Scientist: The target is a DUF6262 family protein from Streptomyces, possibly one domain of it: MNRKRARVLKTLNEMTVKGEKITFLRLARTARVSNWLVYAEGLREHIEEAIKKQSGAAQREAEAGSDVSTESLAADLELATAELRILRAERDQLKAAMSRLRETEAERDQLRELLKETEEKLKPTLKESRSPSSHRAGK

The starting design is a 65-residue minibinder: SEEEEAIVEDTAEVLDNFPEDIEEAKESGVSPEEVAVIIAEMAADIMSELSNPRIMRMVVRKLAA

Structure prediction before any mutation:
């Protein structure tokens, strides 16, 4: 447990020093830990801080080099606004569906179905334990 | 894009490993409330990636295959 936490922090430091883009999923994969661990209390905060520092540095560079004509920006903004309204509607619907899945029926059904899938992979090792006794022995 | 394909693979893999991650978190002594928080935070990251409609469609296709 603490070894996995230490490995995550070590990997985070290595990614920071190398200037690699830090995301939760890449960090979990690089450190070879379960995905949930990088979201756990204690680690999540450190990772968020590192991502924010990395993003803040990029934002600072972008602001320094940002030199856009007002006319071109206005046209781009109108097009982006129209697209964002469509994406927001789709995202709101998806968000509502995911919220219901997470808490009530579909999330539990999906977890149980995935668990059954794992049990089916183990089934060849568990086979035939339910076989009725003796009936085959009379053959 | 190679970058988009990597995002699609990462996102699909998280969804595919979802039940194992939840089982492990429950076995670690984390309360059901904290498990729900962990799920919500993971989902928030996934939703951030899926805000790109091309990535969302590629993820849906990958999971449907």
């Amino acid at each position: 447990m603490n070894r996995k936490r230490a490995r995550v922090l070590k990997t985070l430091n290595e990614m920071t020093v190398k200037g690699e883009k830090i995301t939760f999923l890449r960090l979990a994969r690089t450190a070879r830990v379960s995905n949930w661990l990088v979201y756990a209390e204690g680690l999540r905060e450190h990772i968020e801080e590192a991502i924010k520092k990395q993003s803040g540095a990029a934002q600072r560079e972008a602001e320094a080099g940002s030199d856009v004509s007002t006319e071109s920006l206005a046209a781009d903004l109108e097009l982006a606004t129209a697209e964002l309204r469509i994406l927001r509607a789709e995202r709101d619907q998806l968000k509502a569906a995911m919220s219901r899945l997470r808490e009530t029926e579909a999330e539990r059904d999906q977890l149980r179905e995935l668990l059954k899938e794992t049990e089916e992979k183990l089934k060849p090792t568990l086979k035939e334990s339910r076989s009725p006794s003796s009936h085959r022995a009379g053959k | 894009s190679e970058e988009e394909e990597a995002i699609v693979e990462d996102t699909a893999e998280v969804l595919d490993n979802f039940p194992e991650d939840i089982e492990e978190a429950k076995e670690s002594g984390v309360s059901p409330e904290e498990v729900a928080v962990i799920i919500a935070e993971m989902a928030a990251d996934i939703m951030s990636e899926l805000s790109n409609p091309r990535i969302m469609r590629m993820v849906v296709r990958k999971l449907a295959a």

Where do they meet?

Colleague: All the structures and binding outcomes here come from computation, and none from measurement. The binder's first two helices lie against target Asn35, Trp36 and Tyr39. Binder Asp21, Glu24, Ala25 and Ser28 in helix 1 gather around the tryptophan, while Ile38 and Met42 in helix 2 touch both aromatic rings. To one side, binder Asp10 and Glu13 form salt bridges with target Arg29.

Scientist: How does the mutant Val14Met + Asp45Met compare with that starting baseline?

Colleague: Binder Val14, in helix 1, rests on target Leu25, and binder Asp45, in helix 2, lies against target Tyr39 and hydrogen bonds to it. The mutant comes out behind in the prediction, with no reliable placement on the target. Methionine is a poor hydrogen-bond acceptor, so the loss may be at Tyr39, though extra bulk beside Leu25 could also contribute.

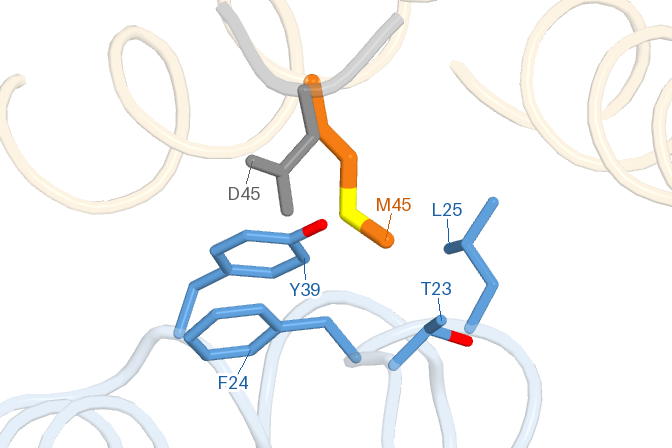
Asp45Met is shown near target Phe24, Leu25 and Tyr39, with the old side chain gray, the new one orange and target residues blue. Here and below, any dashes link polar atoms that lie close in one sampled model; only those that persist from model to model count as bonds in the text.

Scientist: What about Glu24Lys + Leu50Met?

Colleague: Binder Glu24 hydrogen bonds to target Ser34 and touches Trp36, while Leu50 in helix 2 has no consistent partner. The calculation disfavors the pair and leaves its position uncertain. Lysine cannot accept a hydrogen bond as glutamate does, which is a plausible cause, but neither change is tested alone.

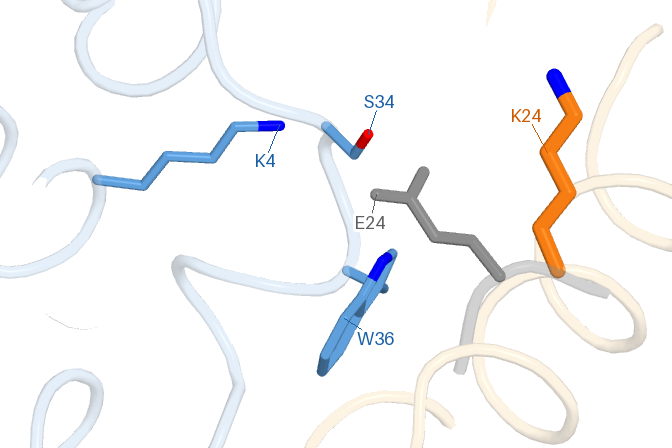
Glu24Lys is shown with target Lys4, Ser34 and Trp36.

Scientist: And Glu13Asp + Asp21Ala, which shortens two side chains in helix 1?

Colleague: Binder Glu13 pairs with target Arg29, and binder Asp21 hydrogen bonds to target Asn35 while touching both it and Trp36. Predicted affinity is about the same, so the baseline stays. The new Asp13 keeps the salt bridge, and Ala21 retains only Trp36. The binder also shifts, bringing its Asp45 against target Leu25. The hydrogen bond from position 21 appears dispensable, at least in this combination.

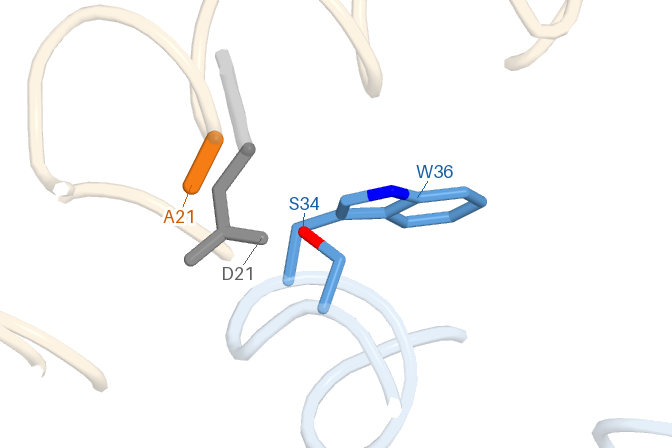
Asp21Ala is shown beside target Ser34 and Trp36.

Scientist: Suppose that alanine has a different companion, as in Asp21Ala + Val37Lys.

Colleague: Binder Asp21 again starts against target Asn35 and Trp36, and Val37 in helix 2 only grazes target Arg44. This time predicted affinity is lower, and no dependable arrangement emerges. Since the alanine is tolerated in the previous mutant, suspicion falls on the lysine, whose positive charge could repel Arg44. The companions differ, though, so that remains an inference.

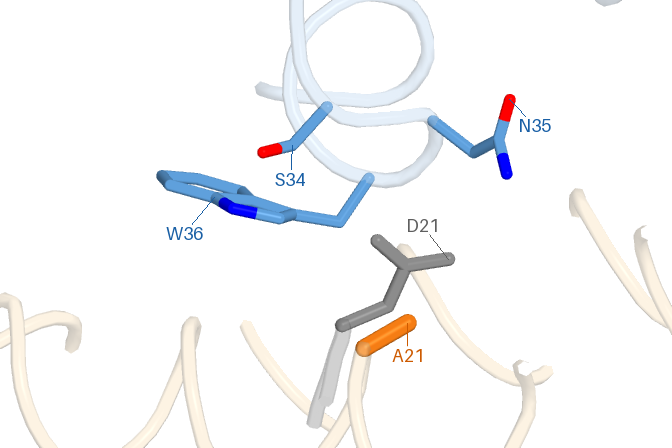
Asp21Ala is shown with target Ser34, Asn35 and Trp36.

Scientist: What does Asp10Glu + Asp21Met do?

Colleague: It lengthens binder Asp10, a salt-bridge partner of target Arg29, and replaces the aspartate on target Asn35 and Trp36 with a long nonpolar chain. The combination is computed to be unfavorable. Its contacts are too uncertain to read, but methionine might crowd the asparagine, or glutamate might meet the arginine less well.

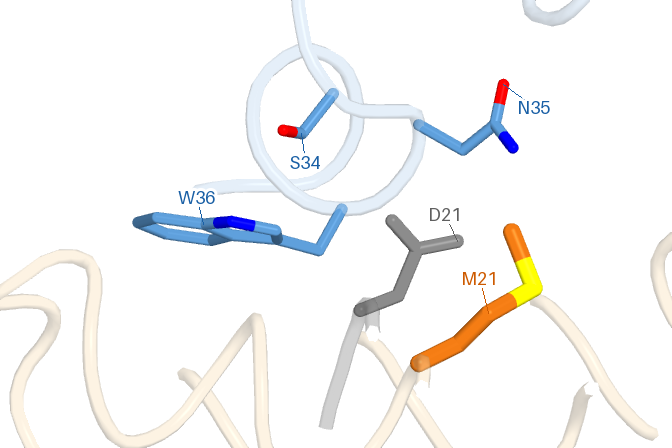
Asp21Met is shown near target Ser34, Asn35 and Trp36.

Scientist: Turning to helix 2, how does Val37Gln + Met42Glu fare?

Colleague: Binder Val37 just brushes target Arg44, whereas binder Met42 nestles among target Asn35, Trp36 and Tyr39. The modelled interface deteriorates, and the binder finds no clear seat. Burying a carboxylate against aromatic rings means stripping away its water, so Met42Glu is the likelier cause, although the glutamine cannot be cleared.

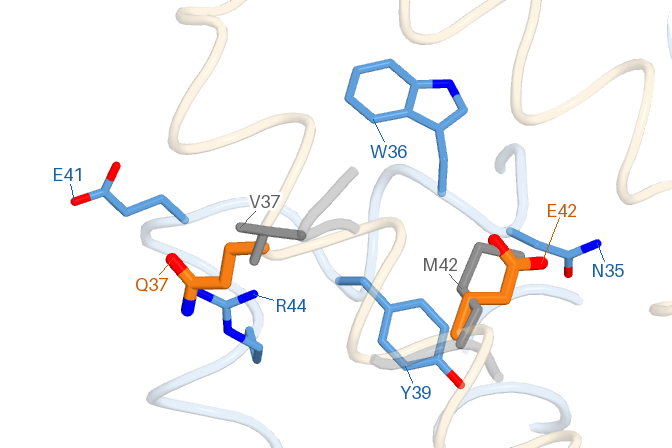
Val37Gln + Met42Glu is shown with target Asn35, Trp36, Tyr39 and Arg44.

Scientist: Ala25Leu + Ile38Leu keeps both positions nonpolar. What happens there?

Colleague: Binder Ala25 touches target Trp36, and binder Ile38 spans Trp36 and Tyr39. This mutant is disfavored by the calculation, with no trustworthy bound geometry. Shape may matter around the tryptophan: leucine is much larger than alanine and branches at a different carbon from isoleucine, and either difference could spoil the fit.

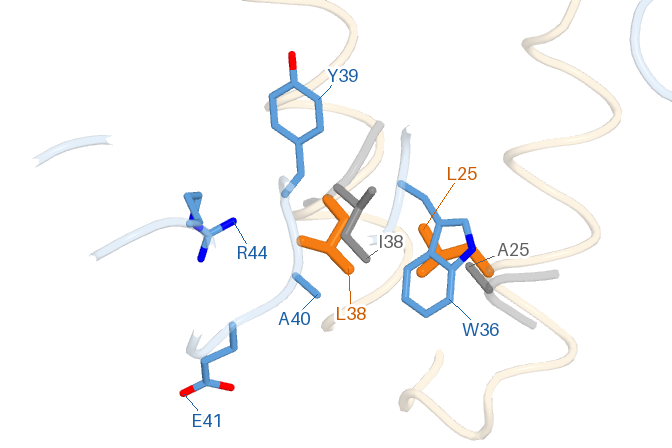
Ala25Leu + Ile38Leu is shown around target Trp36, Tyr39 and Ala40.

Scientist: What about Asp45Glu alone?

Colleague: Binder Asp45 is the hydrogen-bond partner of target Tyr39, and glutamate keeps its charge while adding a methylene. Predicted affinity is lower. The new contacts cannot be assigned, but the result suggests that negative charge is insufficient and that side-chain length matters.

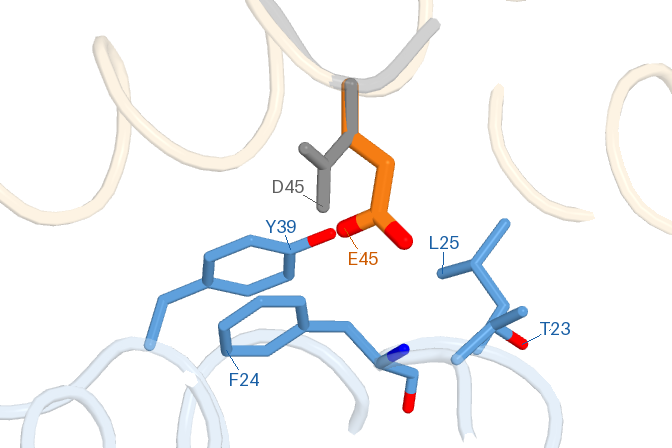
Asp45Glu is shown near target Phe24, Leu25 and Tyr39.

Scientist: And Asp21Leu + Met47Glu?

Colleague: Binder Asp21 sits on target Asn35 and Trp36, while Met47 in helix 2 makes no lasting target contact in this baseline. The pair comes out behind in the prediction, without a settled position. Leucine may be too bulky at 21, as methionine may be, or a charge at 47 may disturb a nonpolar surface of the binder.

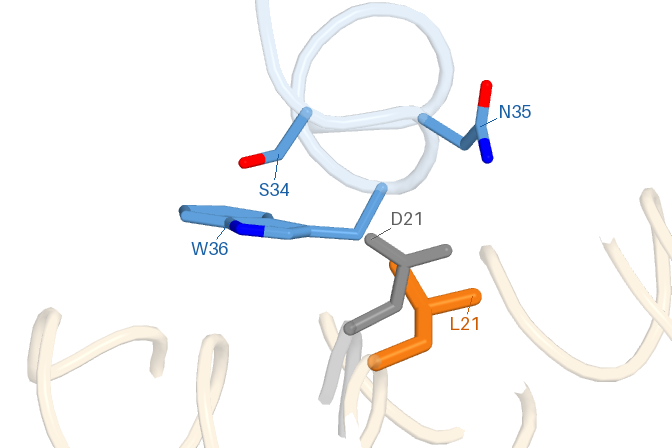
Asp21Leu is shown beside target Ser34, Asn35 and Trp36.

Scientist: What does reversing a charge with Asp45Lys do?

Colleague: That removes the carboxylate bonded to target Tyr39. It is computed to be unfavorable, and the complex is poorly defined. With methionine, glutamate and lysine all trailing here, the latter two as single changes, the simplest reading is that the tyrosine suits a short hydrogen-bond acceptor. The starting design is still the baseline.

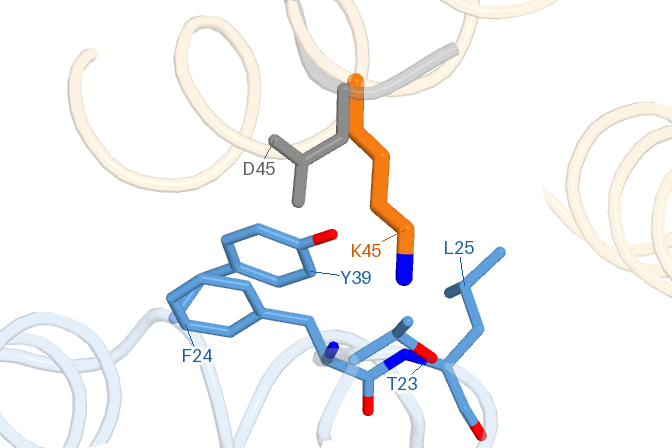
Asp45Lys is shown with target Thr23, Phe24, Leu25 and Tyr39.

Scientist: How about Ile39Arg?

Colleague: Binder Ile39 lies in helix 2 and has no regular contact with the target. The mutant comes out far ahead in the prediction and becomes the baseline. The arginine has no regular partner either, but the binder repositions, and its Glu3 gains a salt bridge with target Lys21. The effect may be indirect, through a preference for that placement. The local contacts don't explain so large a gain.

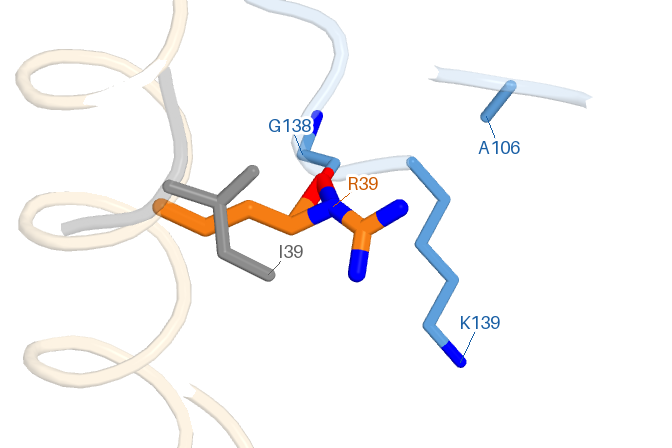
Ile39Arg is shown with target Ala106, Gly138 and Lys139.

Scientist: With that arginine carried forward, what does Glu41Met do?

Colleague: Binder Glu41, in helix 2, leans on target Tyr39 and Arg44, close to the like charge of target Glu48. The modelled interface improves, and this change is kept. Methionine holds the same packing, and as the binder shifts, its Glu13 gains a hydrogen bond to target Asn35. A neutral chain of similar reach probably preserves the useful contact while relieving the repulsion.

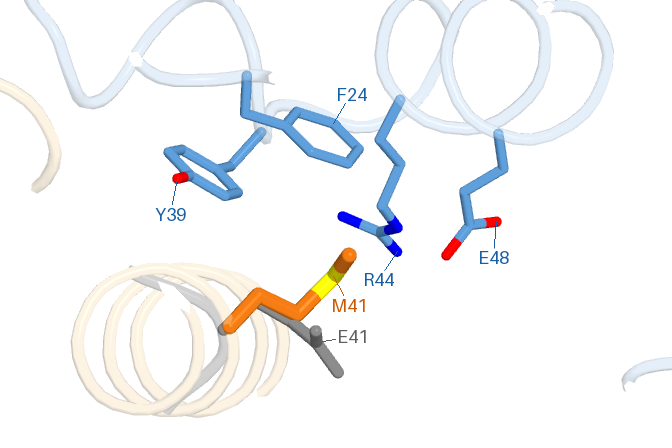
Glu41Met is shown among target Phe24, Tyr39, Arg44 and Glu48.

Scientist: What about Phe18Asn + Val30Leu?

Colleague: In the current baseline, Phe18 in binder helix 1 lies against target Leu84, and Val30 in the following loop touches target Trp36. Predicted affinity is far lower, with no credible placement, so neither change is kept. Swapping an aromatic ring for a small amide could remove nonpolar packing or weaken the binder's fold, and the leucine could crowd the tryptophan. Their shares cannot be separated.

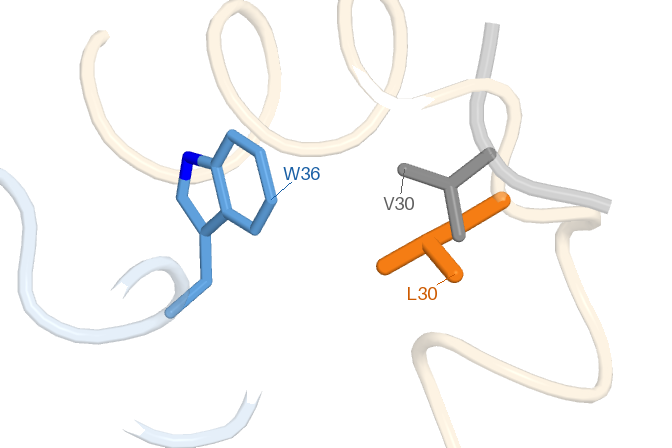
Val30Leu is shown beside target Trp36.

Scientist: And Val14Ala + Glu49Asp?

Colleague: Binder Val14 now touches target Leu25 and Asn35, while Glu49 in helix 2 has no persistent partner. The calculation favors this mutant, and both changes join the baseline. Ala14 keeps only Leu25, which Asp49 also skims. Binder Asp21 loses its packing against target Asn35, and binder Val30 leaves Trp36. Smaller side chains may fit better around Leu25, but the contacts offer no clear explanation, and neither change can take the credit alone.

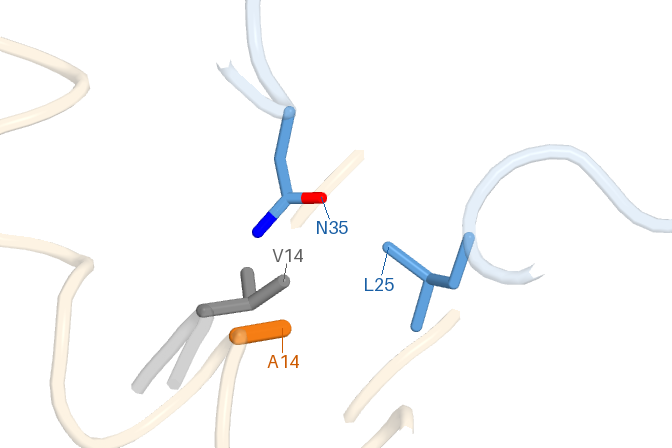
Val14Ala is shown with target Leu25 and Asn35.

Scientist: How does Pro19Glu + Met42Leu compare with that baseline?

Colleague: Binder Pro19, in helix 1, rests against target Arg88, and binder Met42 still meets target Asn35, Trp36 and Tyr39. The prediction comes out about level, so the baseline holds. Glu19 keeps the Arg88 contact and adds a salt bridge, while Leu42 keeps Asn35 and Tyr39 but loses Trp36. Binder Met47 also picks up target Leu84 and Leu87. Gains and losses may cancel, or each may matter little.

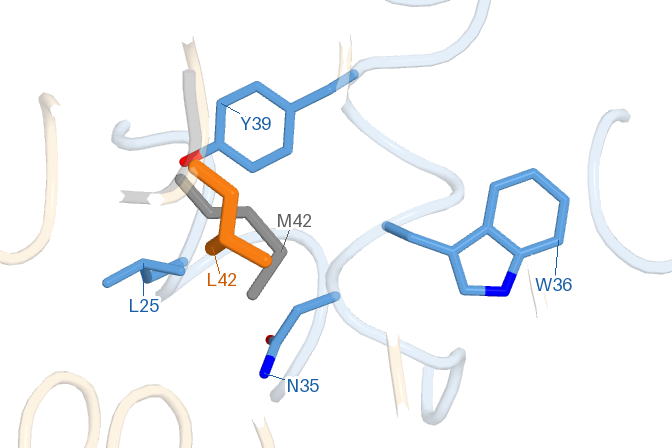
Met42Leu is shown among target Leu25, Asn35, Trp36 and Tyr39.

Scientist: What happens with Ser28Met?

Colleague: Binder Ser28 touches target Trp36 from the end of helix 1. Predicted affinity is essentially unchanged, and the change is not carried forward. Methionine touches the same ring, and a shift lets binder Asp16 pair with target Arg88 and returns binder Val30 to Trp36. This position seems to have room for a longer chain without profiting from it.

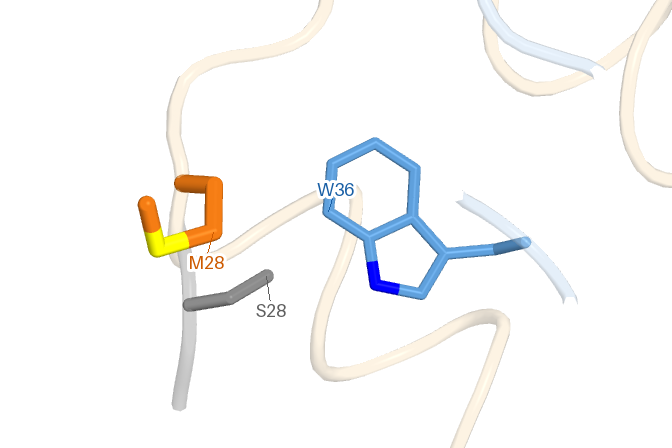
Ser28Met is shown next to target Trp36.

Scientist: Which design ranks best overall?

Colleague: The one carrying Val14Ala + Ile39Arg + Glu41Met + Glu49Asp, which comes out far ahead of the start in the prediction and has a confidently modelled interface: SEEEEAIVEDTAEALDNFPEDIEEAKESGVSPEEVAVIRAMMAADIMSDLSNPRIMRMVVRKLAA

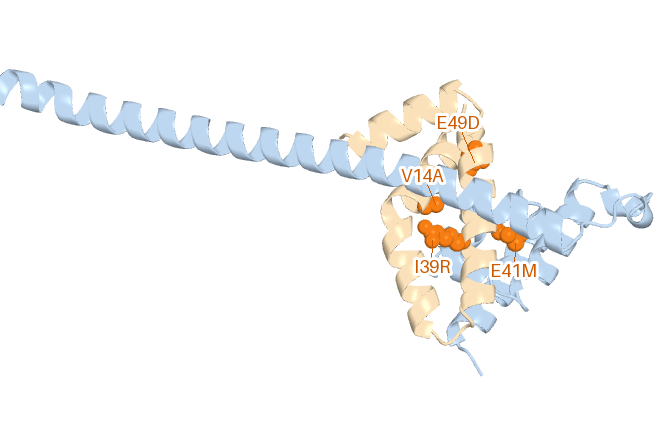
The whole final complex is shown with the target pale blue, the binder pale orange and the side chains that differ from the start as orange spheres.

Scientist: So what does this target want from a binder?

Colleague: The predictions favor nonpolar packing around target Trp36 and Tyr39, supplied by binder Ala25, Ile38, Met41 and Met42. Hydrogen bonds border that patch, from binder Asp21, Glu24 and Asp45 to target Asn35, Ser34 and Tyr39, respectively. The clearest preferences, each backed by single changes, are aspartate at 45, methionine over glutamate at 41, and arginine over isoleucine at 39. That arginine touches target Thr81 in the final model, though its large effect remains unexplained.

The favored design also engages another helical stretch of the target, with binder Phe18 and Ala43 on target Leu84, and binder Ala40 on target Leu77. Elsewhere, a small binder Ala14 meets target Leu25. Acidic side chains match the target's basic ones: binder Glu3, Glu9 and Asp10 pair with target Lys21, Arg29 and Arg26, respectively, and binder Asp16 with target Arg91 and Lys95.

The predictions argue against a longer side chain at binder position 45 and an acid facing target Glu48. More tentatively, because the evidence comes from paired changes, they favor avoiding a charge at 42, lysine at 24 or 37, extra bulk at 21 or 25, and a small polar replacement for Phe18.